A nanobody against a Sphingomonas ketopantoate reductase C-terminal domain-containing protein

The starting design was a 124-residue nanobody that sat against a helical surface of its target, mainly through its CDR3 loop. The target was a ketopantoate reductase C-terminal domain-containing protein from Sphingomonas, and the sequence used may be just one domain of it.

Target: MQQDGMLKARAELCERIDGLRAAIANGPIAGLCDKASDVRHLAQRYQLRPVADLAWKLEGRLARGERGPSVIDMLSLMREASENGRAAPHAASPSVAAASARVM

Starting nanobody: QVQLVESGGGLVQAGGSLTLSCVASGRTLSTYTVGWFRQAPGKEREFVAAIRRSGGSTNYADSVKGRFTISRDDAKNTVYLQMNSLKPEETAVYYCAATPISLSTFDEELFQYWGQGTQVTVSS

The predicted pose of the binder on its target:
């Protein structure tokens, strides 16, 4: 049912992430945060939770004015997850990276 | 999916050495950046060392440079951390972690897969 929509969603996510990456150096904070929020909402709609989780964390970093290498690395990971990641529909799971990183 | 299992932890006297291993299953690590992190009791987890994809560059926390060496053996799907001249403050749980991208920073949030950890205790 959503196979064609998923392929289009992944392509759209990659395009939006590329646009966000291109804007990082000189874009206004509000615009960057809006672009990251758009990525998060699209990823949520298609249950691409790793992308949505990264986008949410990215929004916070951008709101604090961060634009350095860590933000660039996060965009790279978001793009990888959008292109090649698996959908993860279970809502109760903590984010794959963040929860595991601190507890395990 | 990638599953990581650390081993090689234990009790060692200050000045001693240990080698930690991180064995992966499910997928090959050859294209992954693999890092070691550690968490001492009551402290935040901190970066120790990383090695980029097969044959790639390494990075170390300043506190371990010259004493620790990270390496990989892709035929065994294993990453090693050789720890020499160990100090009591290096007592911690050591975690192996992996991410499918090349990183310029080693923020733990950028690592997708994590092992369960192995305890290293360095006695005075």
């Amino acid at each position: 049912m959503q196979q064609d929509g998923m392929l289009k969603a992944r392509a759209e996510l990659c395009e939006r992430i590329d646009g966000l990456r291109a804007a990082i150096a000189n874009g206004p904070i509000a615009g960057l945060c809006d672009k990251a929020s758009d990525v998060r909402h699209l990823a949520q709609r298609y249950q691409l939770r790793p992308v949505a989780d990264l986008a949410w964390k990215l929004e916070g970093r951008l709101a604090r004015g961060e634009r350095g290498p860590s933000v660039i690395d996060m965009l790279s990971l978001m793009r990888e997850a959008s292109e090649n990641g698996r959908a993860a529909p279970h809502a109760a799971s903590p984010s794959v990276a963040a929860a595991s990183a601190r507890v395990m | 999916q990638v599953q990581l299992v650390e081993s090689g932890g234990g009790l060692v006297q200050a000045g001693g050495s240990l080698t930690l291993s991180c064995v992966a299953s499910g997928r090959t690590l050859s294209t992954y950046t693999v890092g070691w992190f550690r968490q001492a009791p009551g402290k935040e987890r901190e970066f120790v060392a990383a090695i980029r994809r097969s044959g790639g560059s390494t990075n170390y926390a300043d506190s371990v440079k010259g004493r620790f060496t990270i390496s990989r053996d892709d035929a065994k799907n294993t990453v090693y951390l050789q720890m020499n001249s160990l100090k009591p403050e290096e007592t911690a749980v050591y975690y192996c972690a992996a991410t499918p991208i090349s990183l310029s920073t080693f923020d733990e949030e950028l690592f997708q897969y994590w092992g369960q950890g192995t305890q290293v205790t360095v006695s005075s």

Numbering runs sequentially along each chain, not by an antibody scheme. In CDR3, the stretch from Pro100 to Gln112 lay along target residues Pro69 to Glu80, and the loop's acidic side chains paired with the target's Arg61 and Arg102. Framework Arg45 also touched target Ala101.

Nothing here was measured: the structures were predicted, and every effect on binding was a computed judgment of the modelled interface. Each mutant was built from, and compared with, the best design so far, called the baseline.

1. The first mutation changed the nanobody's phenylalanine 111, which had no steady contact with the target, to tyrosine. Predicted binding was far weaker, and the mutant could not be placed reliably on the target. The contacts did not explain this, though the added hydroxyl may have disturbed the loop's own packing.

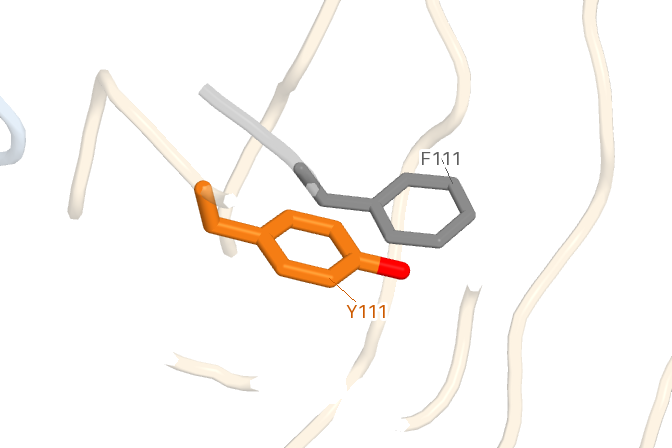
Phenylalanine 111 to tyrosine, with no target residue near enough to draw; close-ups show the old side chain in gray, the new one in orange and target residues in blue. Only one of the repeated predictions is pictured each time, with dashes for its possible hydrogen bonds; the description keeps to bonds found in a majority of the models.

2. Proline 100, which rested against target Leu77 and Glu80, was changed to aspartate. This mutant ranked far lower, with no dependable binding geometry. A negative charge beside Glu80 would be unfavorable, and the loop may also have needed proline's rigidity.

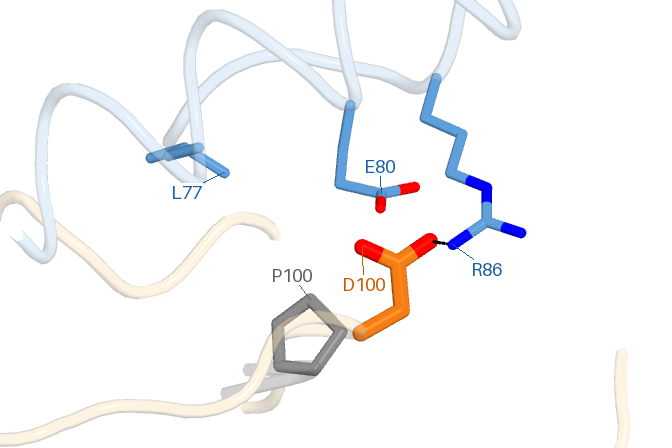
Proline 100 to aspartate, with target Leu77, Glu80 and Arg86.

3. Threonine 105 went to phenylalanine. The threonine had touched target Pro69 and Ser70 and hydrogen-bonded to Asp73 through both backbone and side chain. The mutant underperformed in silico. The ring still reached Pro69 and Ser70, but the nanobody shifted and those bonds disappeared, along with Ser104's side-chain bond to Asp73 and Ile101's contact with Glu80. Extra bulk apparently could not replace the hydrogen bonding.

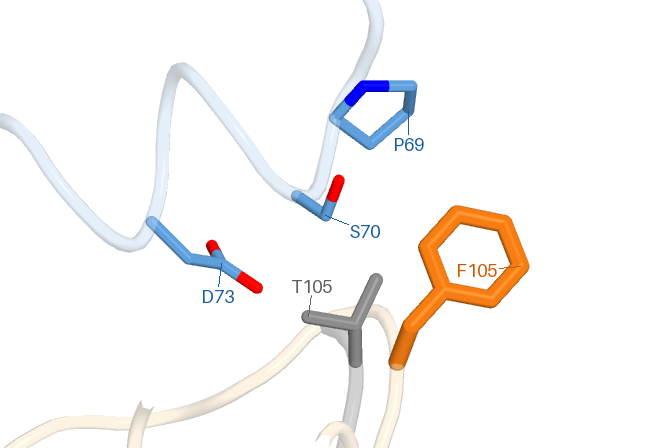
Threonine 105 to phenylalanine, with target Pro69, Ser70 and Asp73.

4. Here proline 100 and glutamine 112 both went to valine. Each had touched target Leu77, and the proline also met Glu80. The pair was expected to reduce affinity sharply, and no trustworthy pose emerged. Losing the proline again was a plausible cause, but the two effects could not be separated.

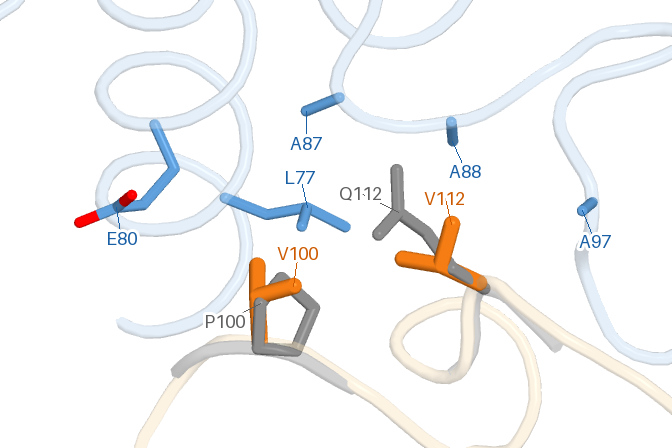
Proline 100 and glutamine 112 to valine, with target residues including Leu77, Glu80 and Ala87.

5. Serine 104, hydrogen-bonded to target Asp73, was changed to histidine, and aspartate 107, salt-bridged to target Arg61, to phenylalanine. Predicted binding was stronger, and this mutant became the baseline. In a shifted pose, His104 kept the backbone and side-chain bonds to Asp73 while also leaning on it and on Pro69. Phe107 lay against Arg61, Ser70 and Met74. Broader packing seemed to outweigh the lost salt bridge, though neither mutation could be credited alone.

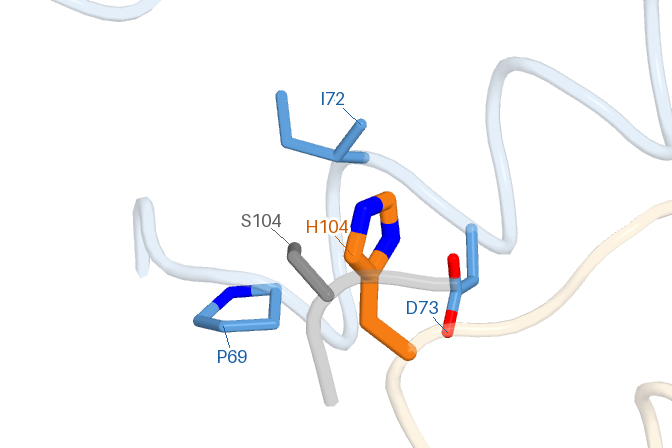
Serine 104 to histidine, with target Pro69, Ile72 and Asp73.

6. Isoleucine 101, nestled against target Ser76, Leu77 and Glu80, went to leucine. The mutant ranked far below the baseline, and its position on the target was uncertain. Since the two residues are isomers, shape was the likely issue: isoleucine branches closer to the backbone, which affects both its fit and the loop's conformation.

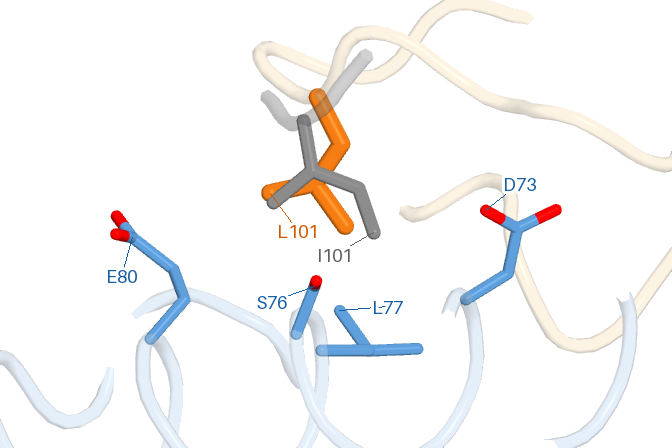
Isoleucine 101 to leucine, with target Asp73, Ser76, Leu77 and Glu80.

7. Glutamine 112, whose only partner was target Leu77, was changed to phenylalanine. This mutant outperformed the baseline in silico and replaced it. The pose adjusted, and the ring contacted Pro50, Leu54, Leu77, Ala81 and Arg86. It probably helped by covering a largely hydrophobic patch that the polar glutamine had left mostly unused.

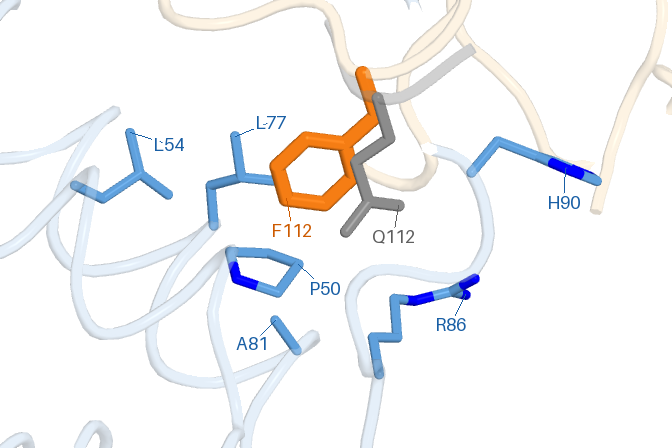
Glutamine 112 to phenylalanine, with target Pro50, Leu54, Leu77, Ala81, Arg86 and His90.

8. Threonine 105 went to isoleucine and leucine 110 to aspartate. The threonine had bonded to target Asp73 beside Pro69 and Ser70, and the leucine had lain against Asp73 and Met74. Predicted binding fell steeply, and no reliable complex was obtained. Removing a hydroxyl from one of Asp73's partners and placing a like charge beside it could each have contributed.

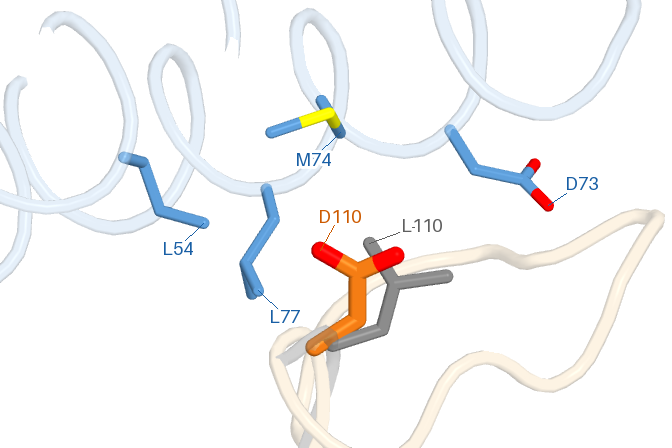
Leucine 110 to aspartate, overlaid on the baseline's pose, with target Leu54, Asp73, Met74 and Leu77.

9. Next, threonine 105, with its contacts to target Pro69, Ser70 and Asp73, was changed to serine. The mutant ranked lower. Serine preserved the hydrogen bonds to Asp73, but the pose moved and the contacts with Pro69 and Ser70 were gone. That suggested threonine's methyl group mattered alongside its hydroxyl.

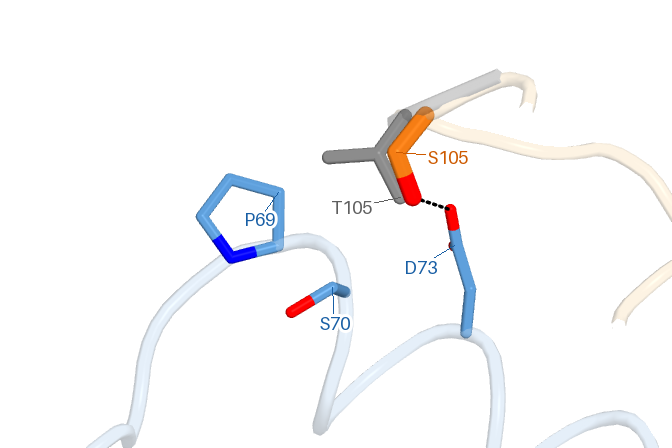
Threonine 105 to serine, with target Pro69, Ser70 and Asp73.

10. Isoleucine 101, on target Ser76, Leu77 and Glu80, went to asparagine. A large loss of affinity was expected, and the prediction settled on no convincing arrangement. Asparagine is polar and, like leucine, lacks a branch next to the backbone, so the site appeared to favor isoleucine's particular hydrophobic shape.

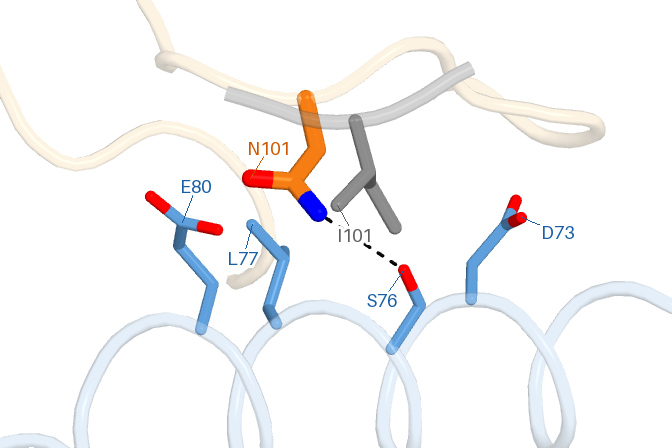
Isoleucine 101 to asparagine, with target Asp73, Ser76, Leu77 and Glu80.

11. Threonine 105, the neighbor of target Pro69, Ser70 and Asp73, went to isoleucine, this time alone. The mutant badly underperformed in silico. Ile105 retained Pro69 and the backbone bond to Asp73, but lost Ser70 and the side-chain bond. As the nanobody shifted, Glu109 paired with target Arg61, while Phe107 left Met74 and both Phe112 and Tyr113 left Arg86. Threonine's branching without its hydroxyl was apparently not enough.

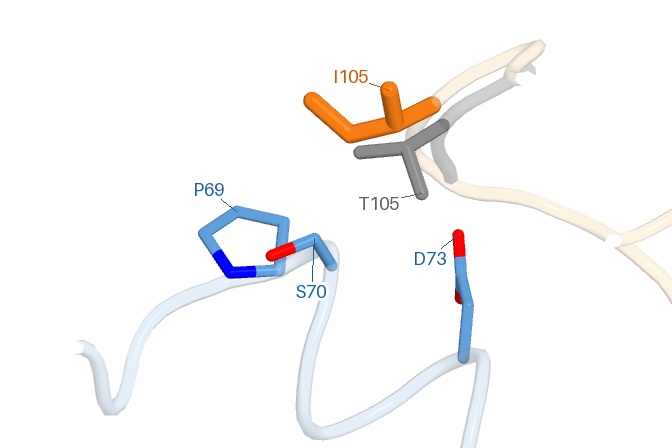
Threonine 105 to isoleucine, with target Pro69, Ser70 and Asp73.

12. Serine 102, which only grazed target Asp73, was changed to lysine, and phenylalanine 107, against Arg61, Ser70 and Met74, to tyrosine. Predicted binding was much weaker. Lys102 formed no salt bridge with Asp73, and Tyr107 kept Arg61 and Ser70 but lost Met74. In the altered pose, Glu109 paired with Arg61, and Tyr113's hydrogen bond to Arg86 broke. The tyrosine's hydroxyl may have unseated the ring, although the lysine could also have been responsible.

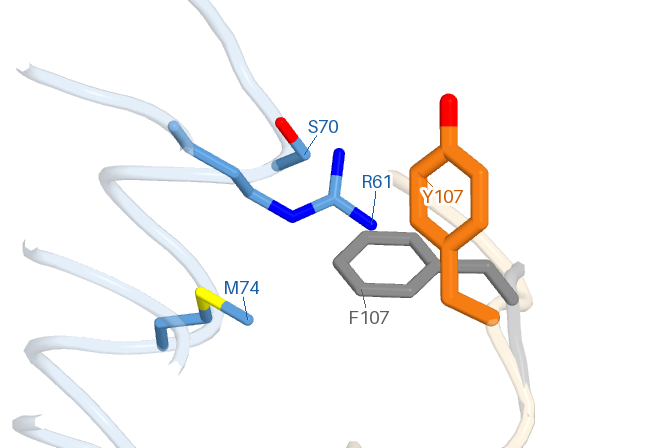
Phenylalanine 107 to tyrosine, with target Arg61, Ser70 and Met74.

13. Threonine 99, at the fringe of target Leu77, went to serine, and leucine 110, on Asp73 and Met74, to threonine. This combination ranked much lower. Ser99 remained marginal, and Thr110 touched only Leu77. The nanobody moved, bringing Ile101 against Asp73 but taking Phe112 and Tyr113 off Arg86. A shorter, more polar residue at 110 probably filled the space poorly, though it was not tested alone.

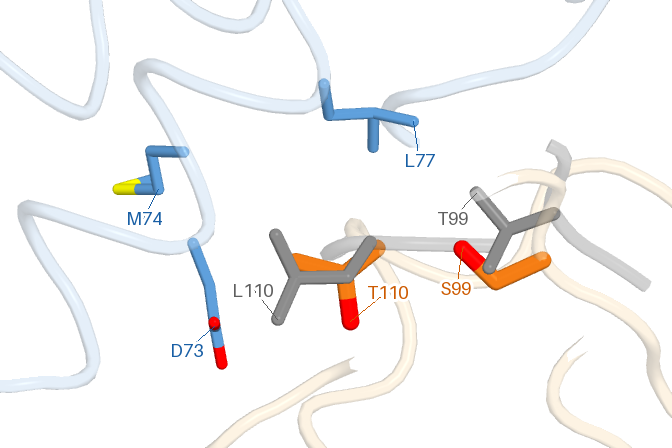
Leucine 110 to threonine and threonine 99 to serine, with target Asp73, Met74 and Leu77.

14. Serine 54 in CDR2, which had no lasting target contact, was changed to glycine, and tyrosine 113, hydrogen-bonded to target Arg86, to tryptophan. The pair was expected to enhance affinity and was carried forward as the baseline. With a shift in pose, Trp113 lay against Arg86, while Gly54 still made no steady contact. A broad aromatic ring suits arginine's flat, charged group, but an indirect contribution from the glycine could not be excluded.

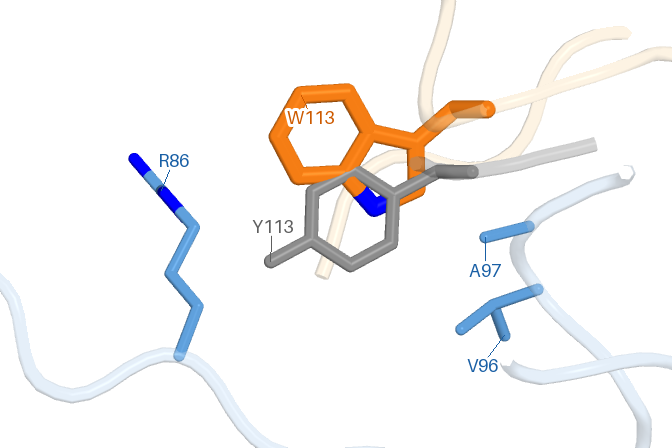
Tyrosine 113 to tryptophan, with target Arg86, Val96 and Ala97.

15. Threonine 105 went to aspartate and phenylalanine 112 to leucine. The former had engaged target Pro69, Ser70 and Asp73, and the latter Pro50, Leu54, Leu77, Ala81 and Arg86. The mutant ranked far lower. Asp105 hardly reached Asp73, and Leu112 retained only Leu77. In the new pose, Glu109 switched its salt bridge from target Lys57 to Arg61, and Trp113 met Pro89. Charge repulsion at one site and reduced coverage at the other were both plausible causes.

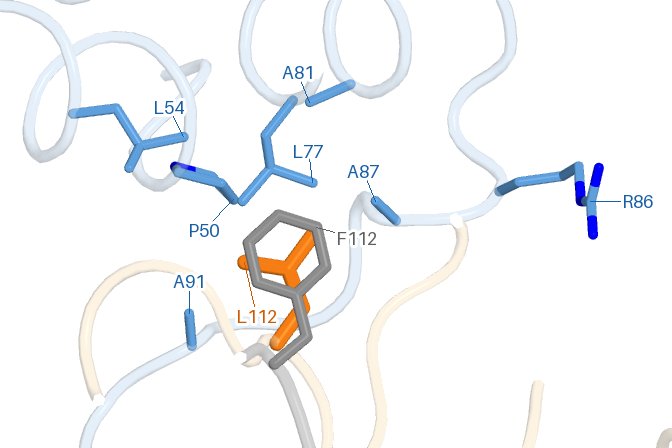
Phenylalanine 112 to leucine, with target residues including Pro50, Leu54, Leu77, Ala81 and Arg86.

16. Proline 100, beside target Leu77 and Glu80, was changed to glutamine, and phenylalanine 107, on Arg61, Ser70 and Met74, to lysine. Predicted binding weakened greatly. Gln100 kept the proline's partners, whereas Lys107 retained only its packing with Ser70 and sat near the like-charged Arg61. The shifted pose also brought the nanobody's Arg27 near target Arg86, took Phe112 off that arginine, and moved Glu109 from Lys57 to Arg61. Repulsion, lost packing and a looser loop may all have played a part.

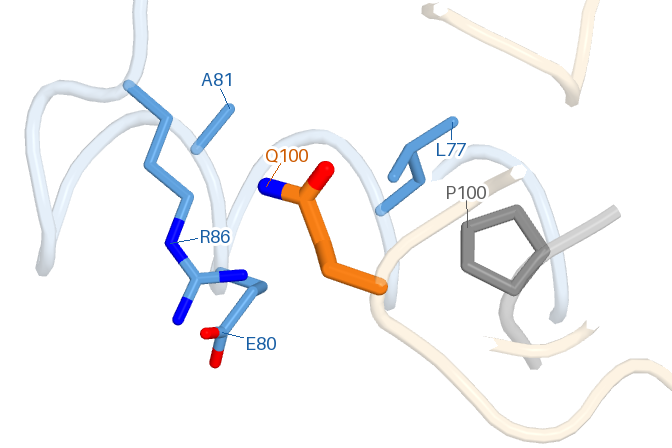
Proline 100 to glutamine, with target Leu77, Glu80, Ala81 and Arg86.

17. Leucine 103, which touched target Asp73, went to glutamine, and leucine 110, against Asp73, Met74 and Leu77, to phenylalanine. The mutant fell far short of the baseline in silico and had no dependable pose. The ring may have been too bulky for the space at 110, or the loop may have needed a hydrophobic residue at 103.

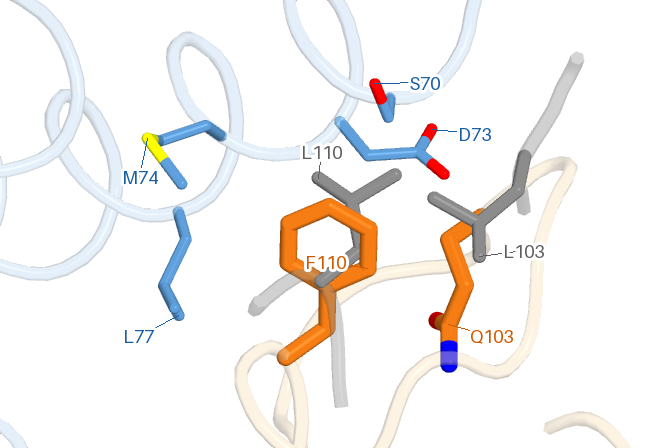
Leucine 110 to phenylalanine and leucine 103 to glutamine, with target Ser70, Asp73, Met74 and Leu77.

The best design overall was mutant 14, which ranked far above the start and had a confidently predicted interface. It carried serine 54 to glycine, serine 104 to histidine, aspartate 107 to phenylalanine, glutamine 112 to phenylalanine and tyrosine 113 to tryptophan.

Final nanobody: QVQLVESGGGLVQAGGSLTLSCVASGRTLSTYTVGWFRQAPGKEREFVAAIRRGGGSTNYADSVKGRFTISRDDAKNTVYLQMNSLKPEETAVYYCAATPISLHTFFEELFFWWGQGTQVTVSS

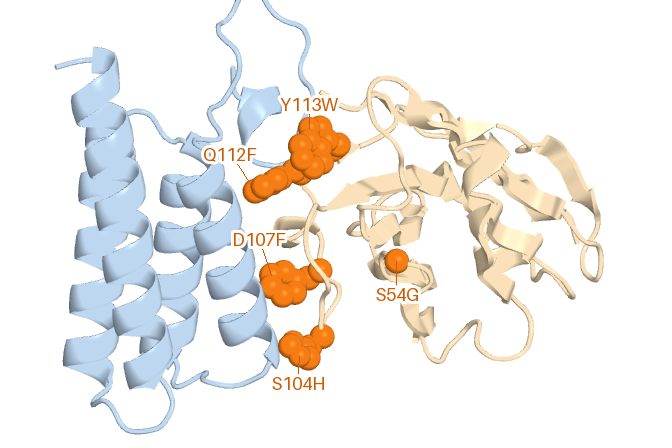
The whole final complex, with the target in pale blue, the nanobody in pale orange and the side chains that differ from the start as orange spheres.

For this target, the predictions favored a CDR3 that hydrogen-bonded to Asp73 and covered the surrounding surface with closely fitting, mostly hydrophobic side chains. The nanobody's His104 and Thr105 supplied those bonds, with position 105 needing both a hydroxyl and a methyl group. Pro100 and Ile101 held the surface around target Leu77 and Glu80, Leu103 flanked Asp73, and Leu110 spanned Asp73, Met74 and Leu77. Glu109 added a salt bridge to target Lys57.

Aromatic rings were favored at three sites. The clearest was Phe112, on the target patch formed by Pro50, Leu54, Leu77, Ala81 and Arg86. Phe107 between Arg61 and Met74, and Trp113 against Arg86, each arrived with a second mutation, so their individual value was less certain.

The predictions argued against replacing Pro100, Ile101 or Thr105, and against adding a hydroxyl to Phe111. On evidence partly from paired mutations, they also disfavored changing Leu110, shrinking Phe112, and placing acidic residues beside the target's Asp73 or Glu80 or a basic one beside its Arg61.